# Tuning a nanobody against EngB, side chain by side chain

The target is the probable GTP-binding protein EngB from an unclassified deltaproteobacterium, and the binder is a 115-residue nanobody. Every structure and outcome here is computed, with binding judged from modelled complexes rather than measured.

Target sequence: MKITSAEFITSVYPQGKYPAGNYPEVAFAGRSNVGKSSLINTLVNRKGLAKTSASPGKTQSINFYLINQVVYFVDLPGYGYAKVPHQVQRQWSPLIEEYCRTRKKLCGVIVILDARIPPTPLDRALIQWLADLSLPTFIVMTKVDKISKNKSAQARRRIAEALAISPEEICPFSAHTGAGKKELWQKIMHLPGVSHNSKRAEPH

Starting nanobody: QVQLVESGGGLVQAGGSLRLSCAASGFTYGRYRAYWYRQAPGKEREWVAAINYDSDYIEYADSVKGRFTISRDNAKNTVYLQMNSLKPEDTAVYYCYVYTIGEYWGQGTQVTVSA

Structure prediction before any mutation:
């Protein structure tokens, strides 16, 4: 995919207004520190456009980026903070729930997992919840450059088994090497609603 | 493992009707969205219709609006495309496509509309 532009549009806080642009939206979800910002930056050939989530306890936001003036990349708040006290623990931000339930322009969600560990209970709960909403969901396993090709294939099968999906439905990715970038762009552009044809012809 | 099997294609005269079916099985995440696509010879695959799981959101491509009706029977795990007032331009391979956790394509069924 040739990137002609990639720009930050806005951050949306609780009770905030989503951007008015009539673009399809693809959201990115994952545990804090899974490498979501690095993945987004790699996809759009930018350094530092998407920022790592703030420290635990800070007000969270949803960040919108307009890519090639045709699609919003929507960076959702990370979940599963290791340093959050148990009494304030949440499954994930209420911002994620409100966005995913109400945003009609949302075409799909990219869920990012670390190839080096099994999906956590929070990862599985989020994936099940997205499925209950009937949201198209694509699984990426990142940091595959940190393990051998054999271990990467084993991780792909392990994650697929844990999620009860086919290994072919998991995209291996590395922000460091760019592995998986072409394949992930193909999946994004083929998502119903993101297609190059007519926006009126695409599902909402 | 997920399987999508289309049926109901065939040869029909212009102005006629066909009903396509897509029998789906093997889902772990069974609240899938479903779509029909078609591909005419020498052309790119194009979207035709979409339906969500609860059938409360349905949309059509402009070229088929008013002639085609998408529906589903969740008890039978089957998605349908009722095609009325068929035109030679509707000649294509019709594909069932499902998105849930992952995406799945059927093998396609041929629809041929003669003048």
């Amino acid at each position: 995919m040739k990137i002609t532009s990639a720009e930050f549009i806005t951050s949306v806080y609780p009770q905030g207004k989503y951007p008015a642009g009539n673009y399809p939206e693809v959201a990115f979800a994952g545990r804090s520190n899974v490498g979501k910002s690095s993945l987004i930056n790699t996809l759009v050939n930018r350094k530092g456009l998407a920022k790592t989530s703030a420290s635990p306890g800070k007000t969270q936001s949803i960040n919108f980026y307009l890519i090639n003036q045709v699609v919003y990349f929507v960076d959702l708040p990370g979940y599963g903070y290791a340093k959050v006290p148990h009494q304030v623990q949440r499954q994930w931000s209420p911002l994620i729930e409100e966005y995913c339930r109400t945003r009609k322009k949302l075409c799909g969600v990219i869920v990012i997992l670390d190839a080096r560990i099994p999906p956590t209970p929070l990862d599985r709960a989020l994936i099940q919840w997205l499925a209950d909403l009937s949201l198209p969901t694509f699984i990426v396993m990142t940091k595959v450059d940190k393990i051998s090709k054999n271990k990467s294939a084993q991780a792909r099968r392990r994650i697929a088994e844990a999620l009860a999906i086919s290994p072919e439905e998991i995209c291996p990715f590395s922000a460091h090497t760019g592995a998986g970038k072409k394949e992930l762009w193909q999946k994004i552009m083929h998502l119903p609603g993101v297609s190059h044809n007519s926006k009126r012809a695409e599902p909402h | 493992q997920v399987q999508l099997v289309e049926s109901g294609g065939g040869l029909v005269q212009a102005g006629g009707s066909l009903r396509l079916s897509c029998a789906a099985s093997g889902f772990t995440y069974g609240r899938y969205r479903a779509y029909w696509y078609r591909q005419a010879p020498g052309k790119e695959r194009e979207w035709v219709a979409a339906i969500n799981y609860d059938s409360d959101y349905i949309e059509y491509a402009d070229s088929v609006k008013g002639r085609f009706t998408i529906s589903r029977d969740n008890a039978k795990n089957t998605v349908y495309l009722q095609m009325n007032s068929l035109k030679p331009e509707d000649t294509a391979v019709y594909y069932c496509y499902v998105y849930t956790i992952g995406e799945y394509w059927g093998q396609g069924t041929q629809v041929t509309v003669s003048a």

Numbering runs sequentially along each chain and follows no antibody scheme. The nanobody starts with CDR3 lying along a target strand, its T100 and G102 pairing backbone to backbone with the target's T137. CDR1 reaches across the neighbouring helices and loops, from the target's Q128 and D132 to L163 and I165. Each variant is built on the best design so far, called the parent.

## 1. Y99→F

The nanobody's Y99, in CDR3, rests against the target's P136, T137, L191 and P192. In terms of predicted binding, phenylalanine is a large improvement, and this variant becomes the parent.

F99 touches P136, F138 and L191. The patch is mostly nonpolar, so it probably suits a side chain with no hydroxyl to bury.

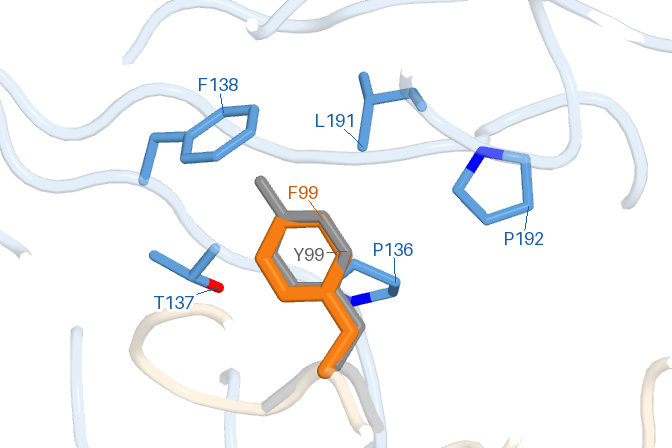
Y99→F beside the target's P136, F138 and L191, with the old side chain gray, the new one orange and target residues blue. Throughout, dashed lines are the polar contacts of just the one model drawn; only those that persist from model to model count as bonds in the text.

## 2. R31→Y

In CDR1, R31 lies against the target's D132 and hydrogen-bonds to its backbone. With tyrosine here, the nanobody is predicted to bind more loosely, so R31 stays.

Y31 touches A131 and D132 and keeps the main-chain bond to the target's S134, but the bond to D132 is gone. The ring's packing apparently cannot make up for it.

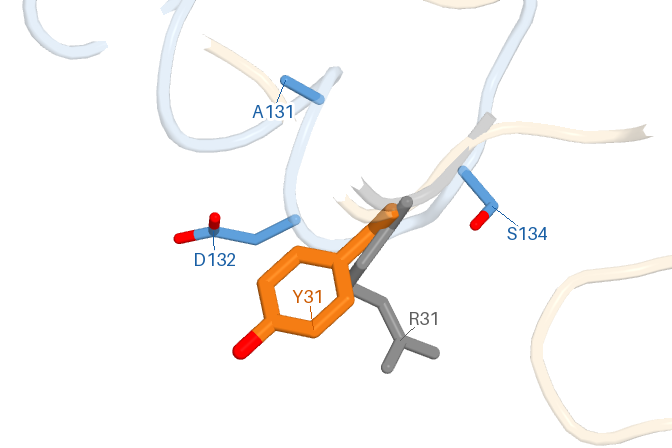
R31→Y near the target's A131, D132 and S134.

## 3. Y29→R

CDR1's Y29 nestles among the target's I127, Q128, A131, L163 and I165, hydrogen-bonding to the L163 backbone. Given arginine instead, the nanobody is expected to bind far worse, and the parent stands.

No reliable pose emerges. A flexible, charged side chain is plausibly a poor substitute for a ring in this largely hydrophobic pocket.

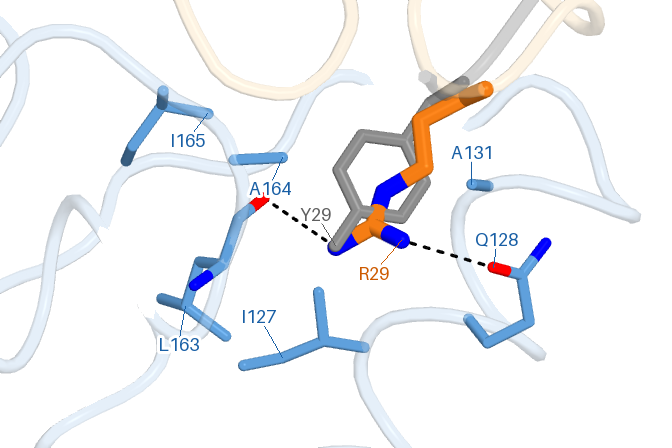
Y29→R among the target's I127, A131, L163 and I165.

## 4. Y29→F

This change keeps Y29's ring and removes the hydroxyl that bonds to the target's L163. Introducing it sharply lowers predicted affinity, and it is dropped.

Again the model cannot place the nanobody with confidence. Together with the arginine result, this suggests the pocket needs both the ring and its hydrogen bond.

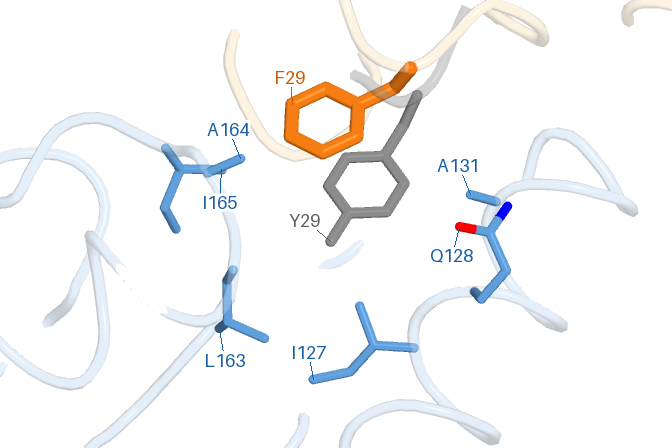
Y29→F with the target's Q128, A131, L163 and I165.

## 5. E59→D

E59, in CDR2, only grazes the target's H196. For predicted binding, aspartate is neither a gain nor a loss, so the parent is kept.

D59 brushes R200 instead, and a close approach between like charges, the nanobody's E103 and the target's E169, disappears. Position 59 seems too peripheral for a shorter acid to matter.

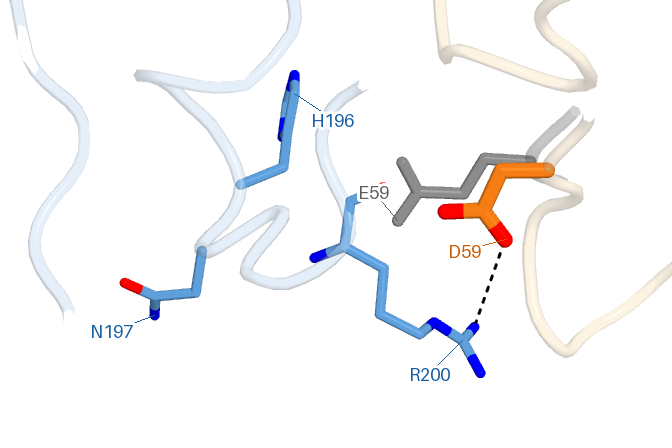
E59→D near the target's H196 and R200.

## 6. R31→S

Serine replaces the long arginine that reaches the target's D132 backbone. The modelled result is looser binding, and the change is set aside.

S31 touches D132 and S134 and retains the main-chain bond to S134. Like tyrosine, it loses the hydrogen bond to D132, pointing to that bond as arginine's likely contribution.

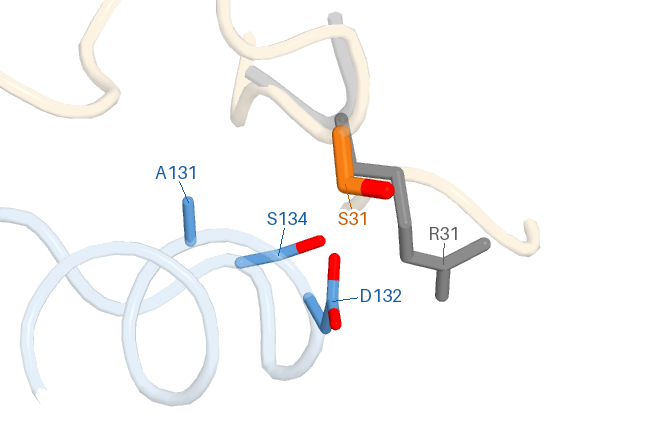
R31→S beside the target's D132 and S134.

## 7. Y29→V + R31→Q

These changes replace two CDR1 contacts: Y29's with the pocket around the target's L163, and R31's with D132. Given both, the nanobody is predicted to bind much worse, and neither is kept.

There is no trustworthy pose, and the effects cannot be separated. Valine does lack both ring and hydroxyl, which fits the earlier results at position 29.

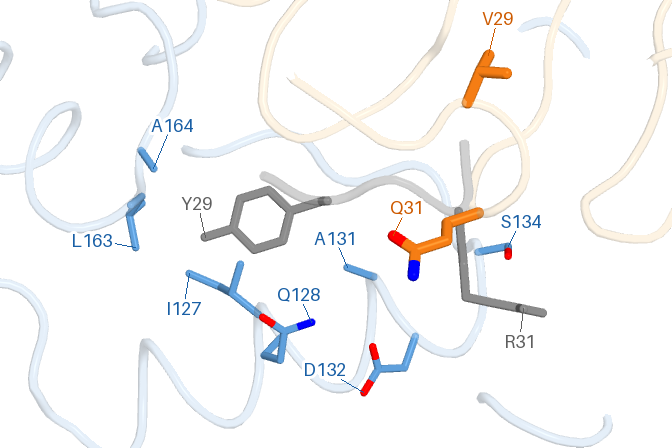
Y29→V + R31→Q laid onto the parent's pose, near the target's A131, D132 and L163.

## 8. R33→E + G102→A

CDR1's R33 hydrogen-bonds to the target's S134 backbone and leans on P136, while G102 pairs with T137. Introducing both changes greatly lowers computed affinity, so the parent stands.

The complex has no dependable model. Glutamate cannot donate arginine's hydrogen bond, and alanine might strain the strand pairing, but either or both could be responsible.

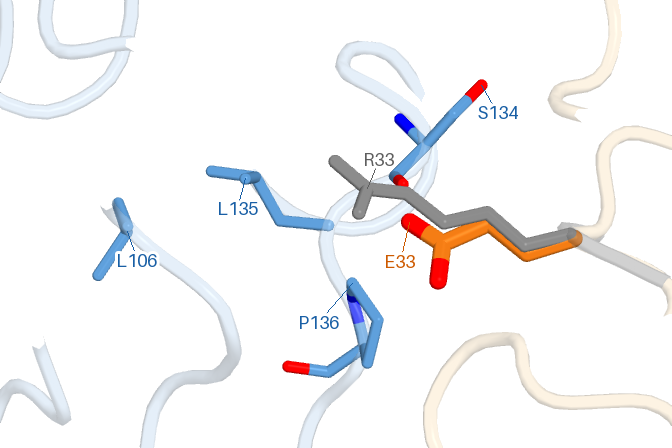
R33→E, from the double variant laid onto the parent's pose, near the target's S134 and P136.

## 9. Y35→D + Y104→I

Y35, in CDR1, sits on the target's P192, and CDR3's Y104 lies against E169. In predicted binding, this pair is a long step backward and is discarded.

No convincing pose remains. Two rings go at once and a charge arrives near a nonpolar proline, so the cause is unresolved.

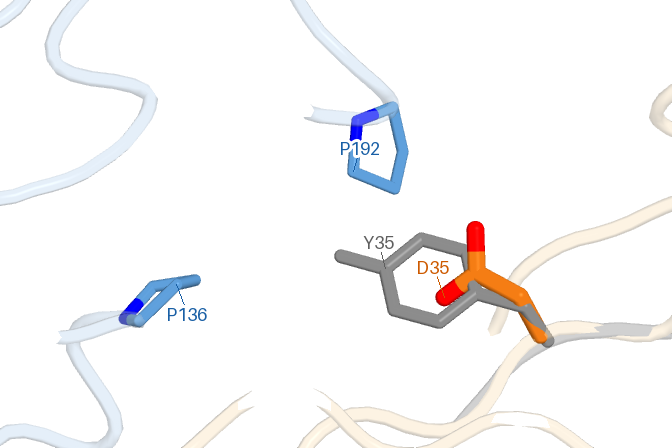
Y35→D, from the double variant laid onto the parent's pose, near the target's P136 and P192.

## 10. Y35→L

Here leucine takes over from the Y35 ring on the target's P192. It is predicted to loosen binding, leaving the parent unchanged.

L35 still touches P192, and the nanobody's E103 no longer crowds the target's E169. These contacts do not explain the decline.

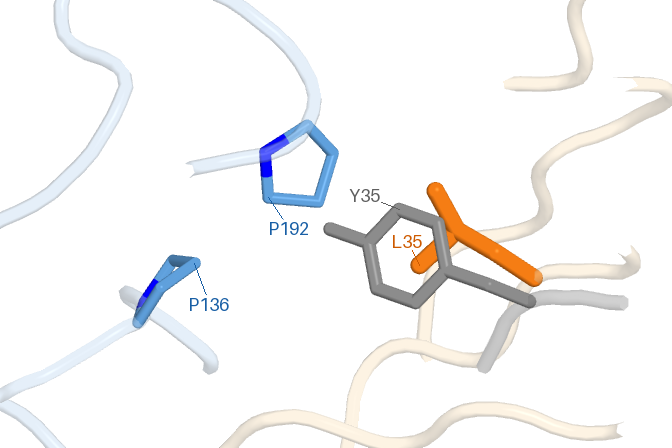
Y35→L beside the target's P136 and P192.

## 11. D54→N + F99→W

CDR2's D54 has no lasting contact with the target, whereas F99 meets P136, F138 and L191. With both changes, the nanobody is expected to bind far worse, so neither carries forward.

N54 stays out of contact. W99 adds P192 and a hydrogen bond to the T137 backbone, and the nanobody's E103 gains contact with K187. More contacts need not mean a better fit: tryptophan may be too bulky, though its effect is not isolated.

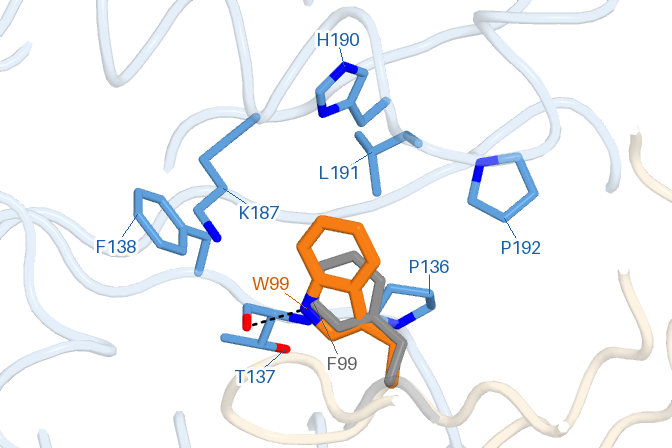
F99→W among the target's P136, T137, F138, L191 and P192.

## 12. Y35→G + I101→V

Y35 covers the target's P192, while CDR3's I101 reaches I127, A131, T137, I139 and I165. Introducing both smaller residues raises predicted affinity, giving a new parent.

The pose shifts. G35 makes no steady contact, and V101 retains I127, I139 and I165. The nanobody's framework moves in: W47 meets P192, and Y37 hydrogen-bonds to S195 and the H190 backbone. Its E103 also stops crowding E169. Removing bulk may allow this reseating, but neither change can be credited alone.

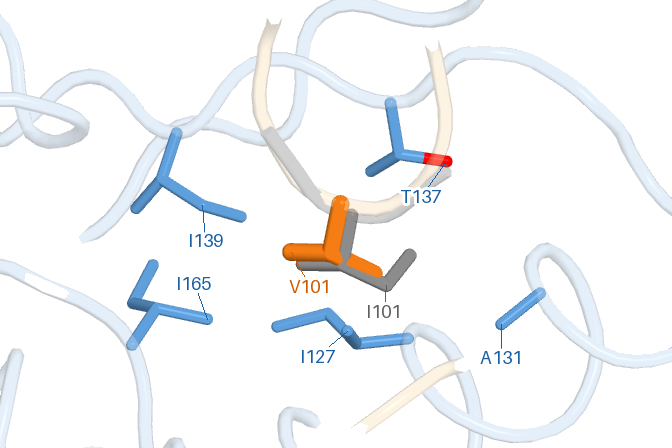
I101→V beside the target's I127, I139 and I165.

## 13. Y104→K

The nanobody's Y104 lies against the target's E169. In terms of predicted binding, lysine is a step backward, so tyrosine stays.

K104 scarcely reaches E169, although the nanobody's Q1 gains a hydrogen bond to S166. An opposite charge forms no salt bridge here, and the ring's packing is probably worth more.

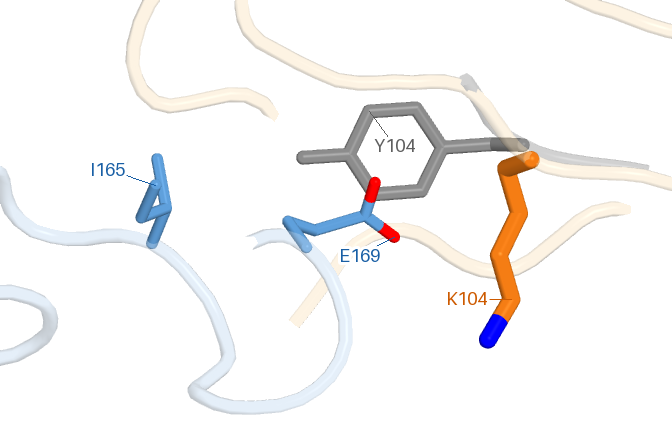
Y104→K near the target's I165 and E169.

## 14. R33→N

R33 still bonds to the target's S134 backbone and touches P136. With asparagine, modelled binding is about the same, and the parent is retained.

N33 keeps the hydrogen bond without the P136 contact. Elsewhere, the nanobody's R31 loses its bond to S134, and Y37 its bond to S195. A neutral donor appears sufficient at position 33.

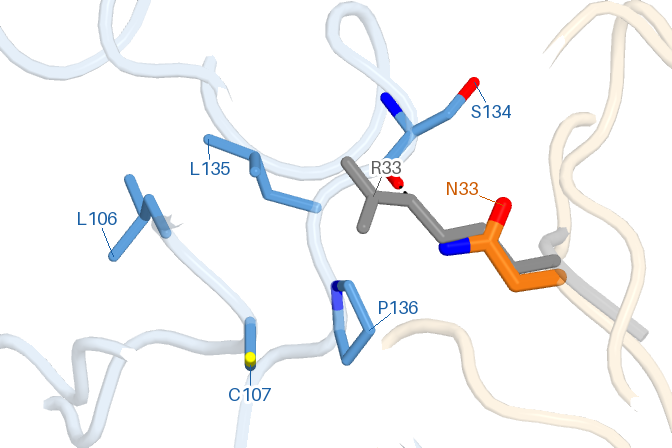
R33→N near the target's S134 and P136.

## 15. E103→R

CDR3's E103 touches and hydrogen-bonds to the target's H190, while its main chain bonds to E169. Given arginine, the nanobody is predicted to bind far worse, so glutamate stays.

R103 keeps the E169 bond and now bonds to H190's backbone. The nanobody's F99 loses contact with H190, while Y29 gains I127. Repulsion is a plausible cause, since the target's positively charged K187 is nearby.

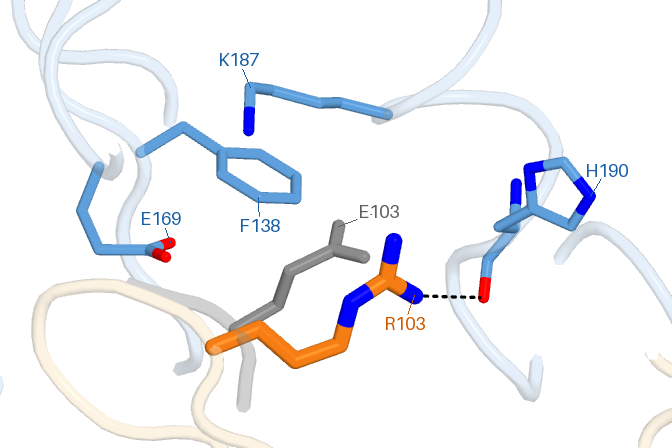
E103→R with the target's E169, K187 and H190.

## 16. F99→M

In this parent, F99 contacts the target's P136, F138, H190, L191 and P192. Introducing methionine raises predicted affinity, and the change is kept.

M99 holds all of these except F138, while the nanobody's Y37 loses its bond to S195. The contacts do not explain the gain, though a flexible nonpolar chain may settle more comfortably than a ring.

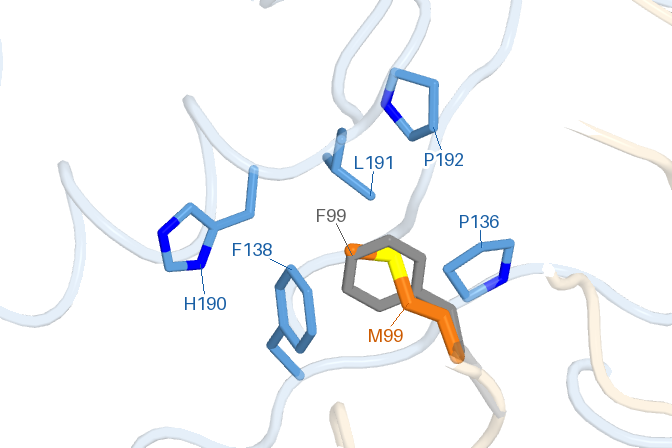
F99→M among the target's P136, H190, L191 and P192.

## What this target wants

The best design carries Y35→G + Y99→M + I101→V. It has a confidently modelled interface and is predicted to bind far better than the starting nanobody.

Final nanobody: QVQLVESGGGLVQAGGSLRLSCAASGFTYGRYRAGWYRQAPGKEREWVAAINYDSDYIEYADSVKGRFTISRDNAKNTVYLQMNSLKPEDTAVYYCYVMTVGEYWGQGTQVTVSA

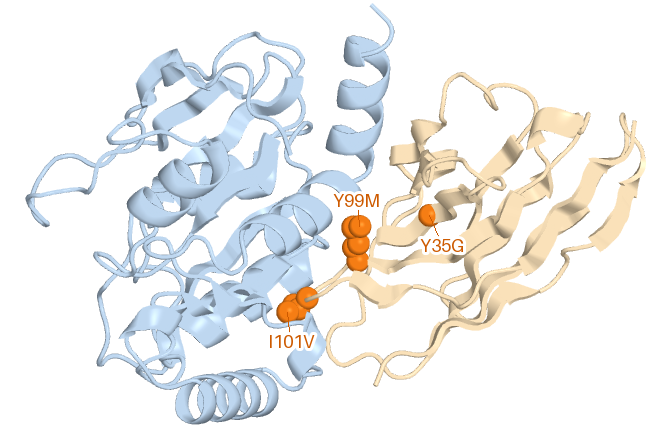
The final complex, with the target pale blue, the nanobody pale orange and side chains that differ from the start as orange spheres.

In CDR1, the predictions favor tyrosine at 29, filling the pocket by the target's L163 and bonding to its backbone, and arginine at 31, reaching D132. Position 33 accepts either arginine or asparagine as a donor to S134.

In CDR3, the favored design pairs its backbone with the target's T137 and places a moderately sized nonpolar residue at 99, methionine being the best tried. It keeps glutamate at 103, salt-bridged to K187, and tyrosine at 104 against E169. Glycine at 35 and valine at 101 are favored as a pair, with the framework's Y37 and W47 meeting the target around H190 and P192.

The predictions argue against replacing Y29 or R31, putting leucine at 35, or adding positive charge at 103 or 104. Tryptophan at 99, acids at 33 or 35 and alanine at 102 are also suspect, though each was tried only alongside another change.